Engineer: A tryptophan on one of the target's loops, next to a tyrosine, marks this site. The target is a YokE-like PH domain-containing protein from Actinomycetes, or possibly one domain of it.

Target: MSESELKRVLHPYLRKETVKVALSVYLGAGWRRAVLGVTERRVLLVKSAYWSVRDKGLLWADPLDEVALGGRPRELHMQGMYTGNTYVRVRRADGSTFRLNPRTNFMGGGDGTRRSVERLYASVENRF

Starting minibinder, 63 residues: SLRERFDRLEDEFDPVAIRLFADEDEEVQNAPPPATPEDQRTFEALARILFPMYRRMQELAGQ

Co-folded model of the target and the binder:
């Protein structure tokens, strides 16, 4: 799965902005998939089909400076292969929080997932 | 085509999976209808079809 596919899913929801980070995530018990995007202005979450990365509608978009990430998971270098506790915590502009499992597909992630998560933490500076 | 058939079957699969596992989601914003006993059978049948198709498409793309 390529970065260009992820950016294609985000493209309809952009407002004269450029995607800095795009990553595939799984939500809840892992049967809901989404694409998380970070631009110079916003963080966006777009629903995707489970197997294929396809645009299934915008879930939310918040200003970048109003979104925060939880602390980095200690198992980041192992995520996507086996751990159900390896996830990114996100706090939205409205104060609600949720968890994202960063995997490139159902089977897991490896080095591409790790690098995408590193870029996410570099692009979203707020912590909680 | 393989792609078009996959997309149609995937569109049938996704809502069934969501119904079967909705109670495990912490984000219950638009609760789906309850799962039916037929949903488990449909899930299993579609997964058996979709998984080999997915693998074949990955092979053709050089993945």
């Amino acid at each position: 799965m390529s970065e260009s596919e992820l950016k294609r899913v985000l493209h309809p929801y952009l407002r004269k902005e450029t995607v800095k980070v795009a990553l595939s995530v799984y939500l809840g018990a892992g049967w809901r998939r989404a694409v998380l995007g970070v631009t110079e202005r916003r963080v966006l979450l777009v629903k995707s089909a489970y197997w294929s990365v396809r645009d299934k509608g915008l879930l939310w978009a918040d200003p970048l400076d109003e979104v925060a990430l939880g602390g980095r998971p200690r198992e980041l270098h192992m995520q996507g292969m086996y751990t159900g506790n390896t996830y990114v915590r996100v706090r939205r502009a409205d104060g609600s929080t949720f968890r994202l499992n960063p995997r490139t597909n159902f089977m897991g992630g490896g080095d591409g997932t790790r690098r995408s998560v590193e870029r996410l933490y570099a692009s979203v500076e707020n912590r909680f | 085509s393989l792609r078009e058939r996959f997309d149609r079957l995937e569109d049938e699969f996704d809502p069934v999976a969501i119904r079967l596992f909705a109670d495990e989601d912490e984000e219950v914003q638009n609760a789906p209808p309850p799962a039916t006993p037929e949903d488990q059978r449909t899930f299993e049948a579609l997964a058996r079809i979709l998984f080999p198709m997915y693998r074949r498409m990955q092979e053709l793309a050089g993945q």

Analyst: That tryptophan is the target's W51, which both binder helices touch. The structures here are models, so every effect on binding is a prediction too. Each variant is compared with the template, the best design so far.

Engineer: In helix 1, the binder's E10 packs against the target's A49, W51 and S52, hydrogen-bonds to the W51 and S52 backbone and the S52 side chain, and salt-bridges R54. Gain, loss or no change from E10S?

Analyst: A predicted loss, with no reliable pose. Serine is probably too short for that network, and it lacks the charge.

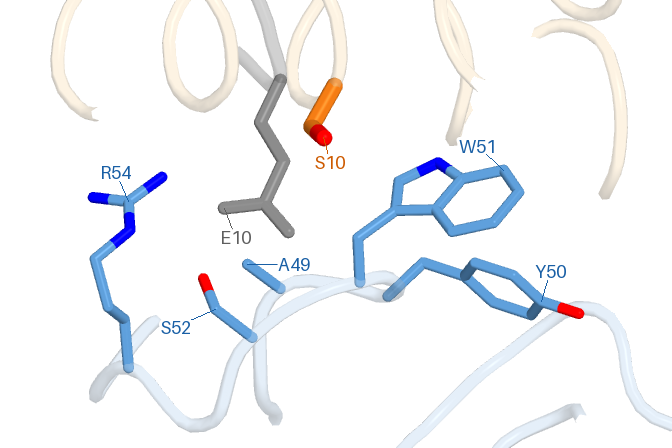
E10S by the target's A49, Y50, W51, S52 and R54, with the old side chain gray, the new orange and target residues blue. Only one of the repeated predictions is pictured each time, with dashes for its possible hydrogen bonds; the text goes by what most predictions agree on, which may be fewer bonds.

Engineer: F13, in helix 1, rests on the target's Y50 and W51. Would you expect F13W to destabilise the complex?

Analyst: No, it is likely stabilised. The larger ring keeps those partners and reaches the target's W31, plausibly outweighing a lost salt bridge from the binder's D25 to the target's R32. This becomes the template.

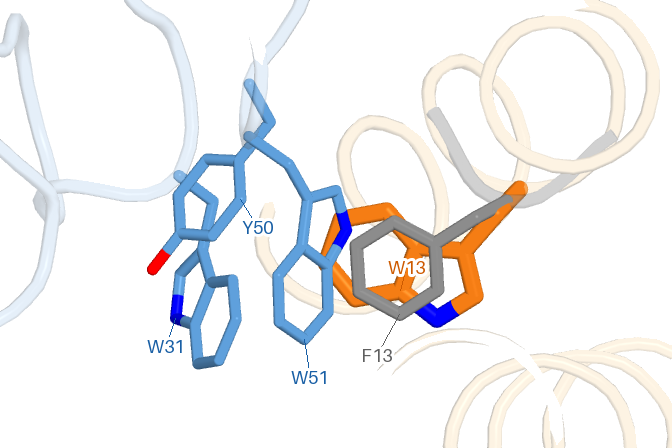
F13W with the target's W31, Y50 and W51.

Engineer: D7, in helix 1, packs and salt-bridges with the target's R54. Is binding impaired by D7A?

Analyst: No, predicted binding is about preserved. Alanine still touches R54, and the binder's D25 regains its bridge to the target's R32. D7's charge seems dispensable, but the template stays.

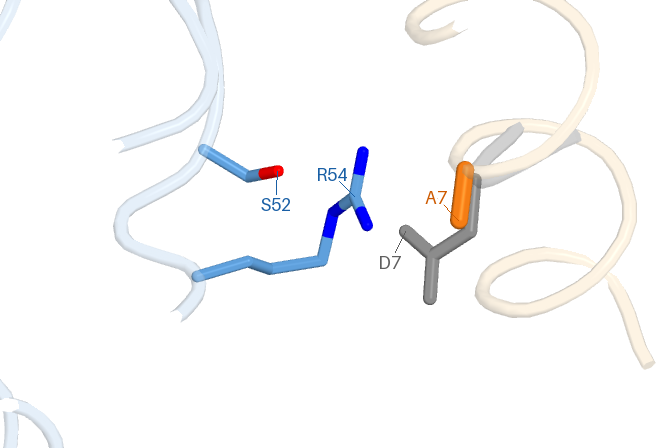
D7A with the target's S52 and R54.

Engineer: Helix 1's F21 lies against the target's W31. Can F21L be regarded as beneficial for engaging the target?

Analyst: No, it is predicted to be detrimental. Leucine still touches W31, so the contacts alone don't explain it.

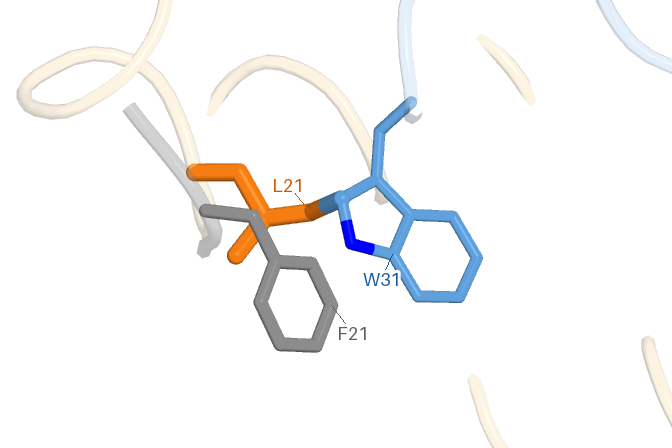
F21L with the target's W31.

Engineer: And F21K, at that same W31 contact: gain, loss or no change?

Analyst: Essentially no predicted change, so F21 stays. Lysine packs on W31, and the binder's D25 gains a hydrogen bond to the target's A29 backbone. Perhaps a long, flexible chain lies along tryptophan better than branched leucine.

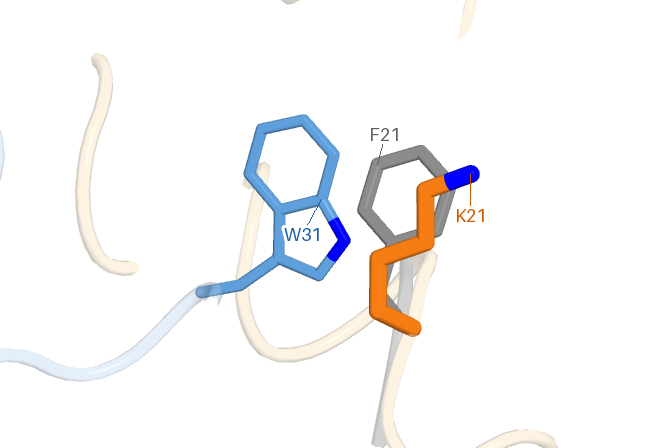
F21K with the target's W31.

Engineer: In the binder's loop, E26 packs and salt-bridges with the target's R32. Would you expect E26Q to destabilise the complex?

Analyst: Yes, it is likely destabilised. Glutamine leaves R32 and only grazes the target's F98, suggesting that the charge helps position this loop.

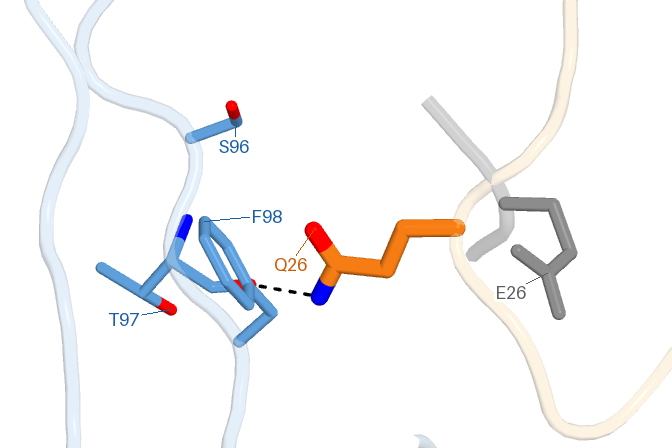
E26Q with the target's S96, T97 and F98, the old binder laid onto the new pose.

Engineer: Helix 1's D11 forms salt bridges with the target's R54 and K56. Is binding impaired by D11T?

Analyst: Yes, severely in the prediction, and no convincing pose emerges. Neutral threonine cannot replace those bridges, and its branching may also strain the helix.

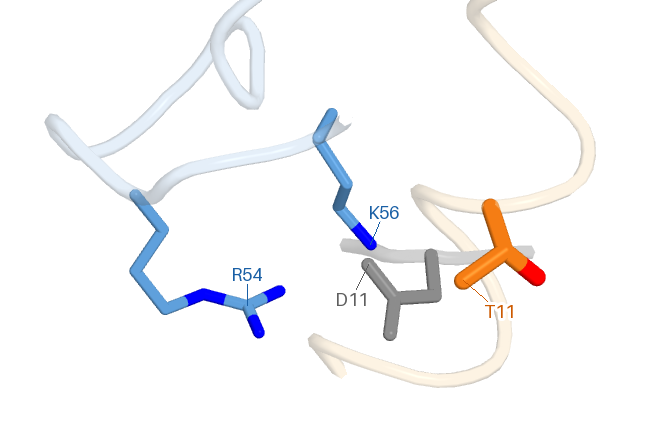
D11T with the target's R54 and K56.

Engineer: The binder's loop residue D23 brushes the target's A29, while Y54 in helix 2 packs against the target's W51 and F106. Are D23K and Y54I together beneficial?

Analyst: No, they are predicted to be highly detrimental, leaving the pose uncertain. Either the lost ring or the charge reversal could be responsible.

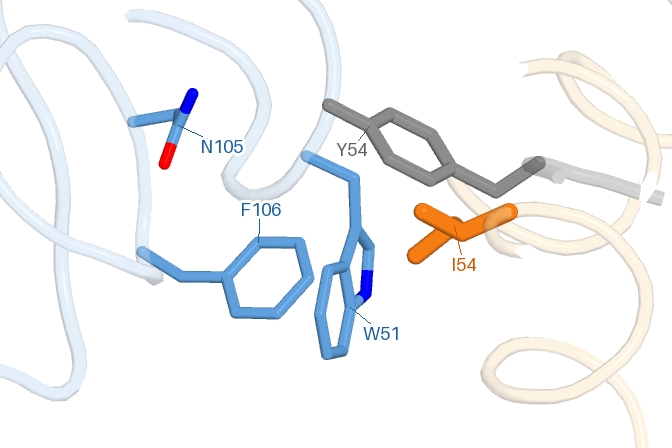
Y54I with the target's W51, N105 and F106.

Engineer: F6, in helix 1, packs against the target's W51. Gain, loss or no change from F6I?

Analyst: A large predicted loss, without a dependable pose. Isoleucine is hydrophobic too, but may not reproduce the ring's fit.

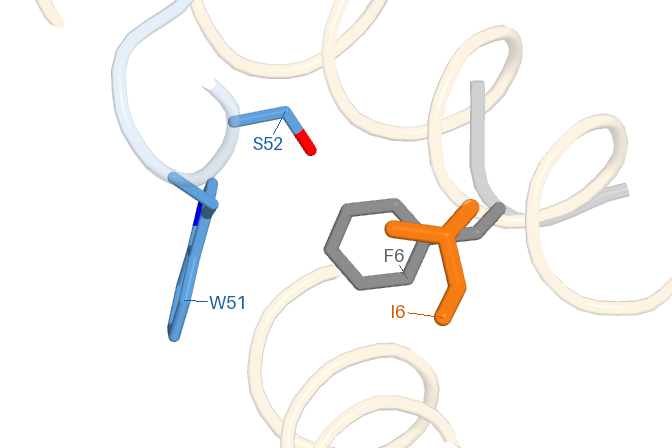
F6I with the target's W51 and S52, the variant laid onto the earlier design's pose.

Engineer: In the binder's loop, E26 pairs with the target's R32, and E27 rests on the target's F98. Would E26Y with E27L destabilise the complex?

Analyst: Yes, that is the prediction. Tyrosine hydrogen-bonds to the target's W60 and packs on F98, while leucine meets the target's L27 and R32. As with E26Q, the salt bridge disappears, which may matter, though leucine's share is unknown.

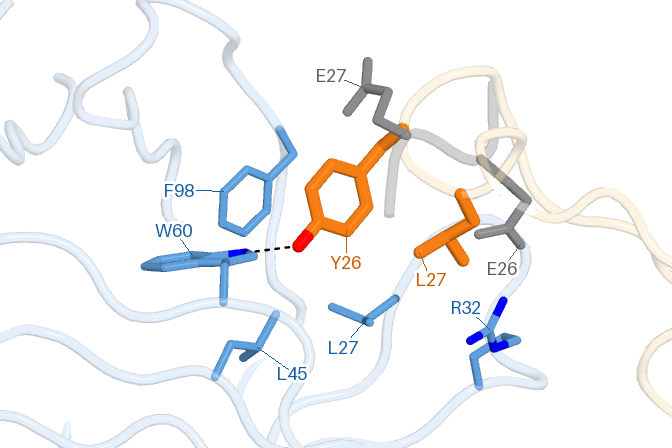
E26Y and E27L with the target's L27, R32, L45, W60 and F98, the old binder laid onto the new pose.

Engineer: The binder's D7 bridges to the target's R54, and D11 to R54 and K56. Is binding impaired by D7W plus D11E?

Analyst: Yes, predicted binding suffers greatly, with no reliable pose. Since D7A is tolerated, losing D7's charge seems an insufficient reason. Tryptophan's bulk or glutamate's extra length could be at fault.

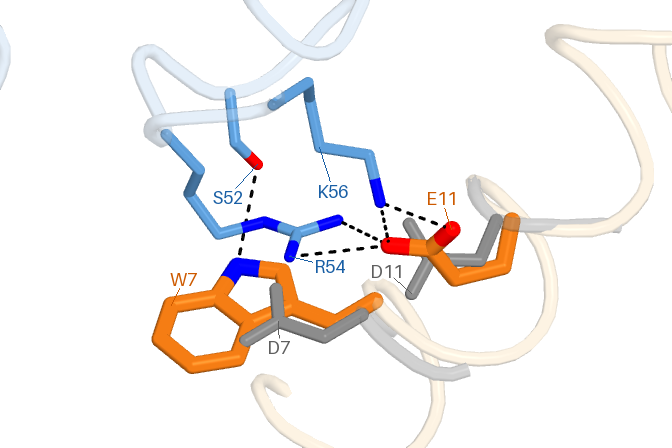
D7W and D11E with the target's S52, R54 and K56.

Engineer: Back at the binder's F6, against the target's W51, can F6V be regarded as beneficial?

Analyst: No, the models make it strongly detrimental and give no trustworthy pose. Valine, smaller than isoleucine, probably leaves a gap.

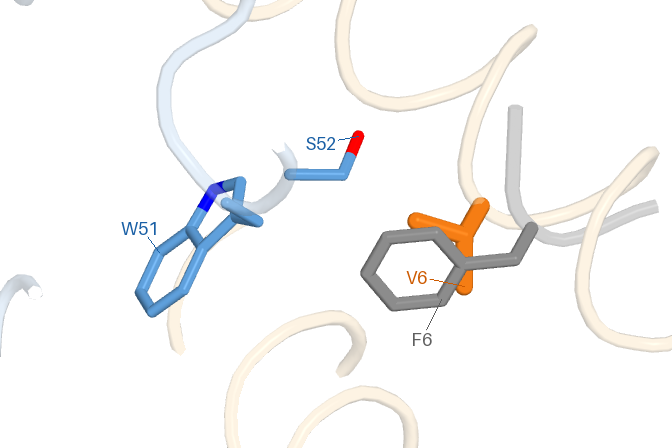
F6V with the target's W51 and S52.

Engineer: F6Y puts another aromatic at that W51 contact. Gain, loss or no change?

Analyst: A large predicted loss, the pose again unresolved. A ring alone is not enough, and the hydroxyl may lack room or a partner. All three substitutions suggest a close fit for phenylalanine.

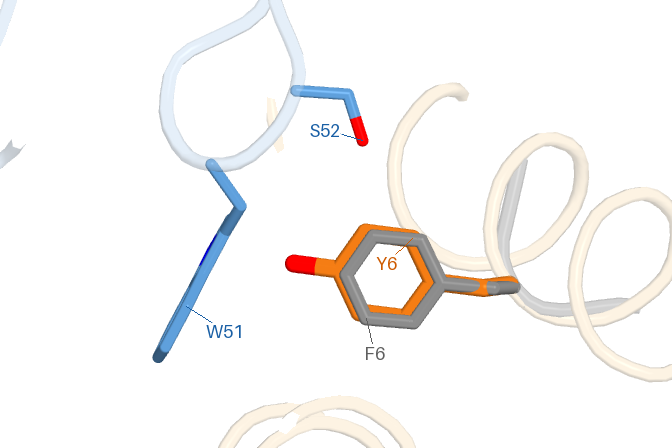
F6Y with the target's W51 and S52, the variant laid onto the earlier design's pose.

Engineer: Would you expect D7R, replacing the binder's aspartate that pairs with the target's R54, to destabilise the complex?

Analyst: Yes, it is likely destabilised. Arginine still packs on R54 but brings positive charges together. Given alanine's harmlessness, repulsion is a likelier cause than the missing bridge.

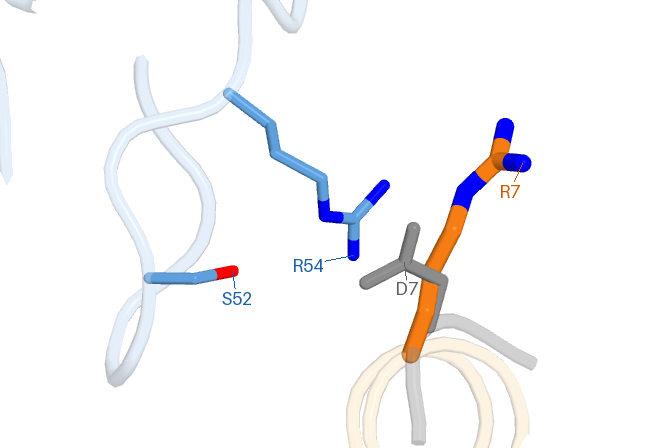
D7R with the target's S52 and R54.

Engineer: In the binder's loop, V28 skims the target's R32, and N30 has no lasting contact. Is binding impaired by V28F with N30D?

Analyst: Not at all; predicted binding is enhanced. Phenylalanine reaches the target's L59, and aspartate lightly touches R32. Hydrophobic packing and charge attraction could each help, and both mutations enter the template.

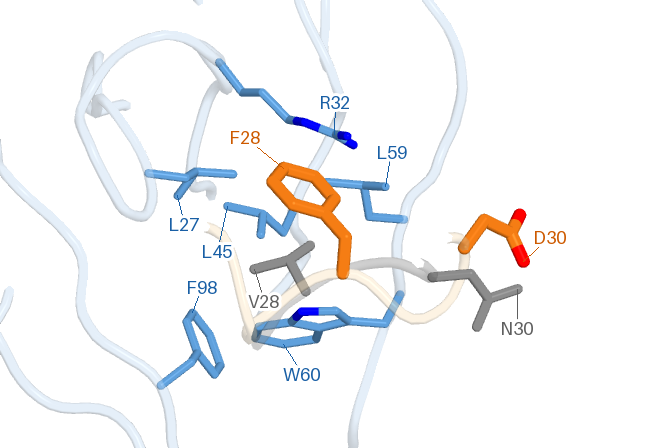
V28F and N30D with the target's L27, R32, L45, L59, W60 and F98.

Engineer: The binder's loop residue E27 packs against the target's F98. Can E27Q be regarded as beneficial?

Analyst: Yes, it is predicted to be, and it joins the template. Glutamine keeps F98 and hydrogen-bonds to the target's W60. The binder's D25 and F28 also gain packing on the target's R32 and K47, respectively. A neutral amide may suit these aromatic surroundings better than an acid.

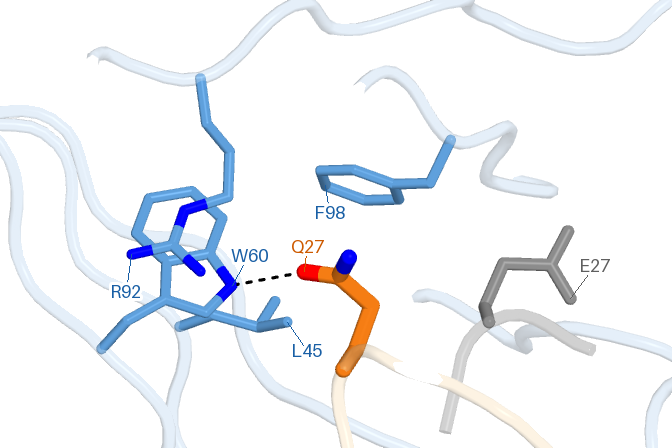
E27Q with the target's L45, W60, R92 and F98, the old binder laid onto the new pose.

Engineer: The binder's E10 holds its network with the target's A49, W51, S52 and R54, and D23 now makes a backbone hydrogen bond with the target's R32. Gain, loss or no change from E10N with D23P?

Analyst: A large predicted loss, with no credible pose. Asparagine, like serine, is shorter and uncharged, but proline could also distort the loop, so neither takes sole blame.

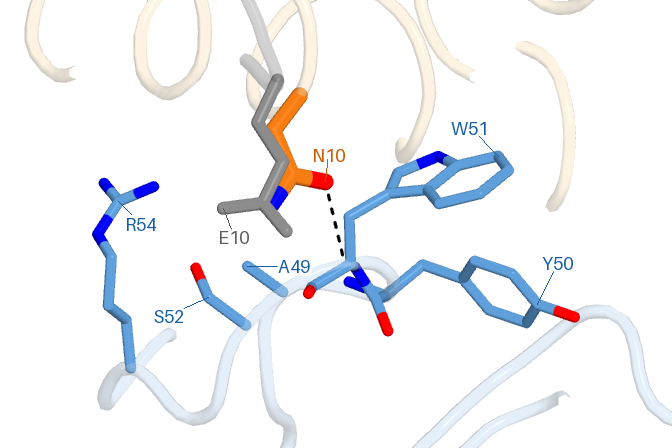
E10N with the target's A49, Y50, W51, S52 and R54.

Engineer: The binder's Q27 contacts the target's W60 and F98, and helix 2's F51 packs on the target's W51 and F106. Would Q27W with F51P destabilise the complex?

Analyst: Yes, likely by a lot. The new tryptophan trades its partners for the target's R32, and proline keeps W51 but loses F106. Neighbouring contacts shift as well. The lost W60 hydrogen bond or a proline-disrupted helix could explain it.

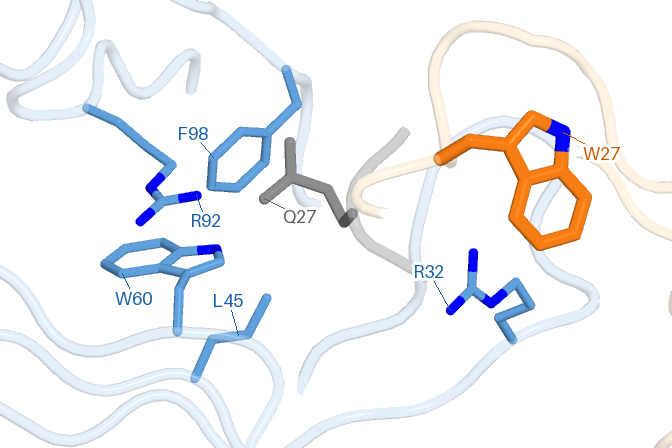
Q27W with the target's R32, L45, W60, R92 and F98.

Engineer: Which design comes out best?

Analyst: The one carrying F13W, E27Q, V28F and N30D. Its interface is confidently modelled, and its predicted binding is far better than the start's.

Final sequence: SLRERFDRLEDEWDPVAIRLFADEDEQFQDAPPPATPEDQRTFEALARILFPMYRRMQELAGQ

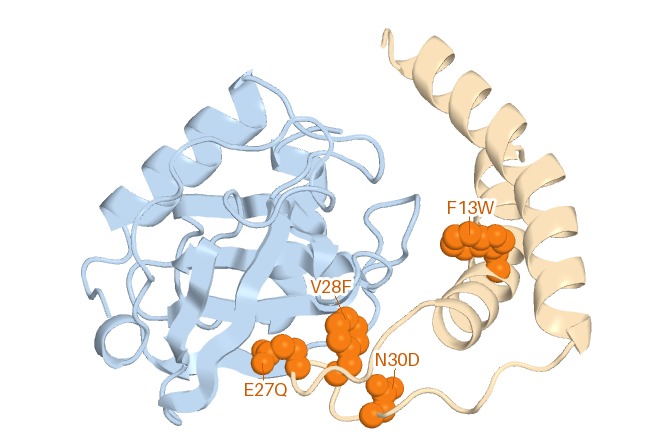
The final complex, target pale blue and binder pale orange, with side chains that differ from the start as orange spheres.

Engineer: So what does this target want from a binder?

Analyst: The predictions favor aromatics around the target's W51: specifically phenylalanine at binder position 6, and tryptophan at 13, which also spans the target's W31 and Y50. The binder's F51 and Y54 complete that cluster, though neither is changed alone. Against the target's W31, position 21 takes phenylalanine or lysine better than leucine.

They also favor the binder's acidic E10 and D11, facing the target's loop from W51 to K56. In the binder's loop, they favor keeping E26, with glutamine at 27 by the target's W60 and F98. The pair F28 and D30 is favored together, the ring finally packing on the target's L27, R32, K47 and L59, and the acid bridging to R32. They disfavor short, neutral replacements for E10 or D11, positive charge at position 7, and, more tentatively, proline at 23 or 51.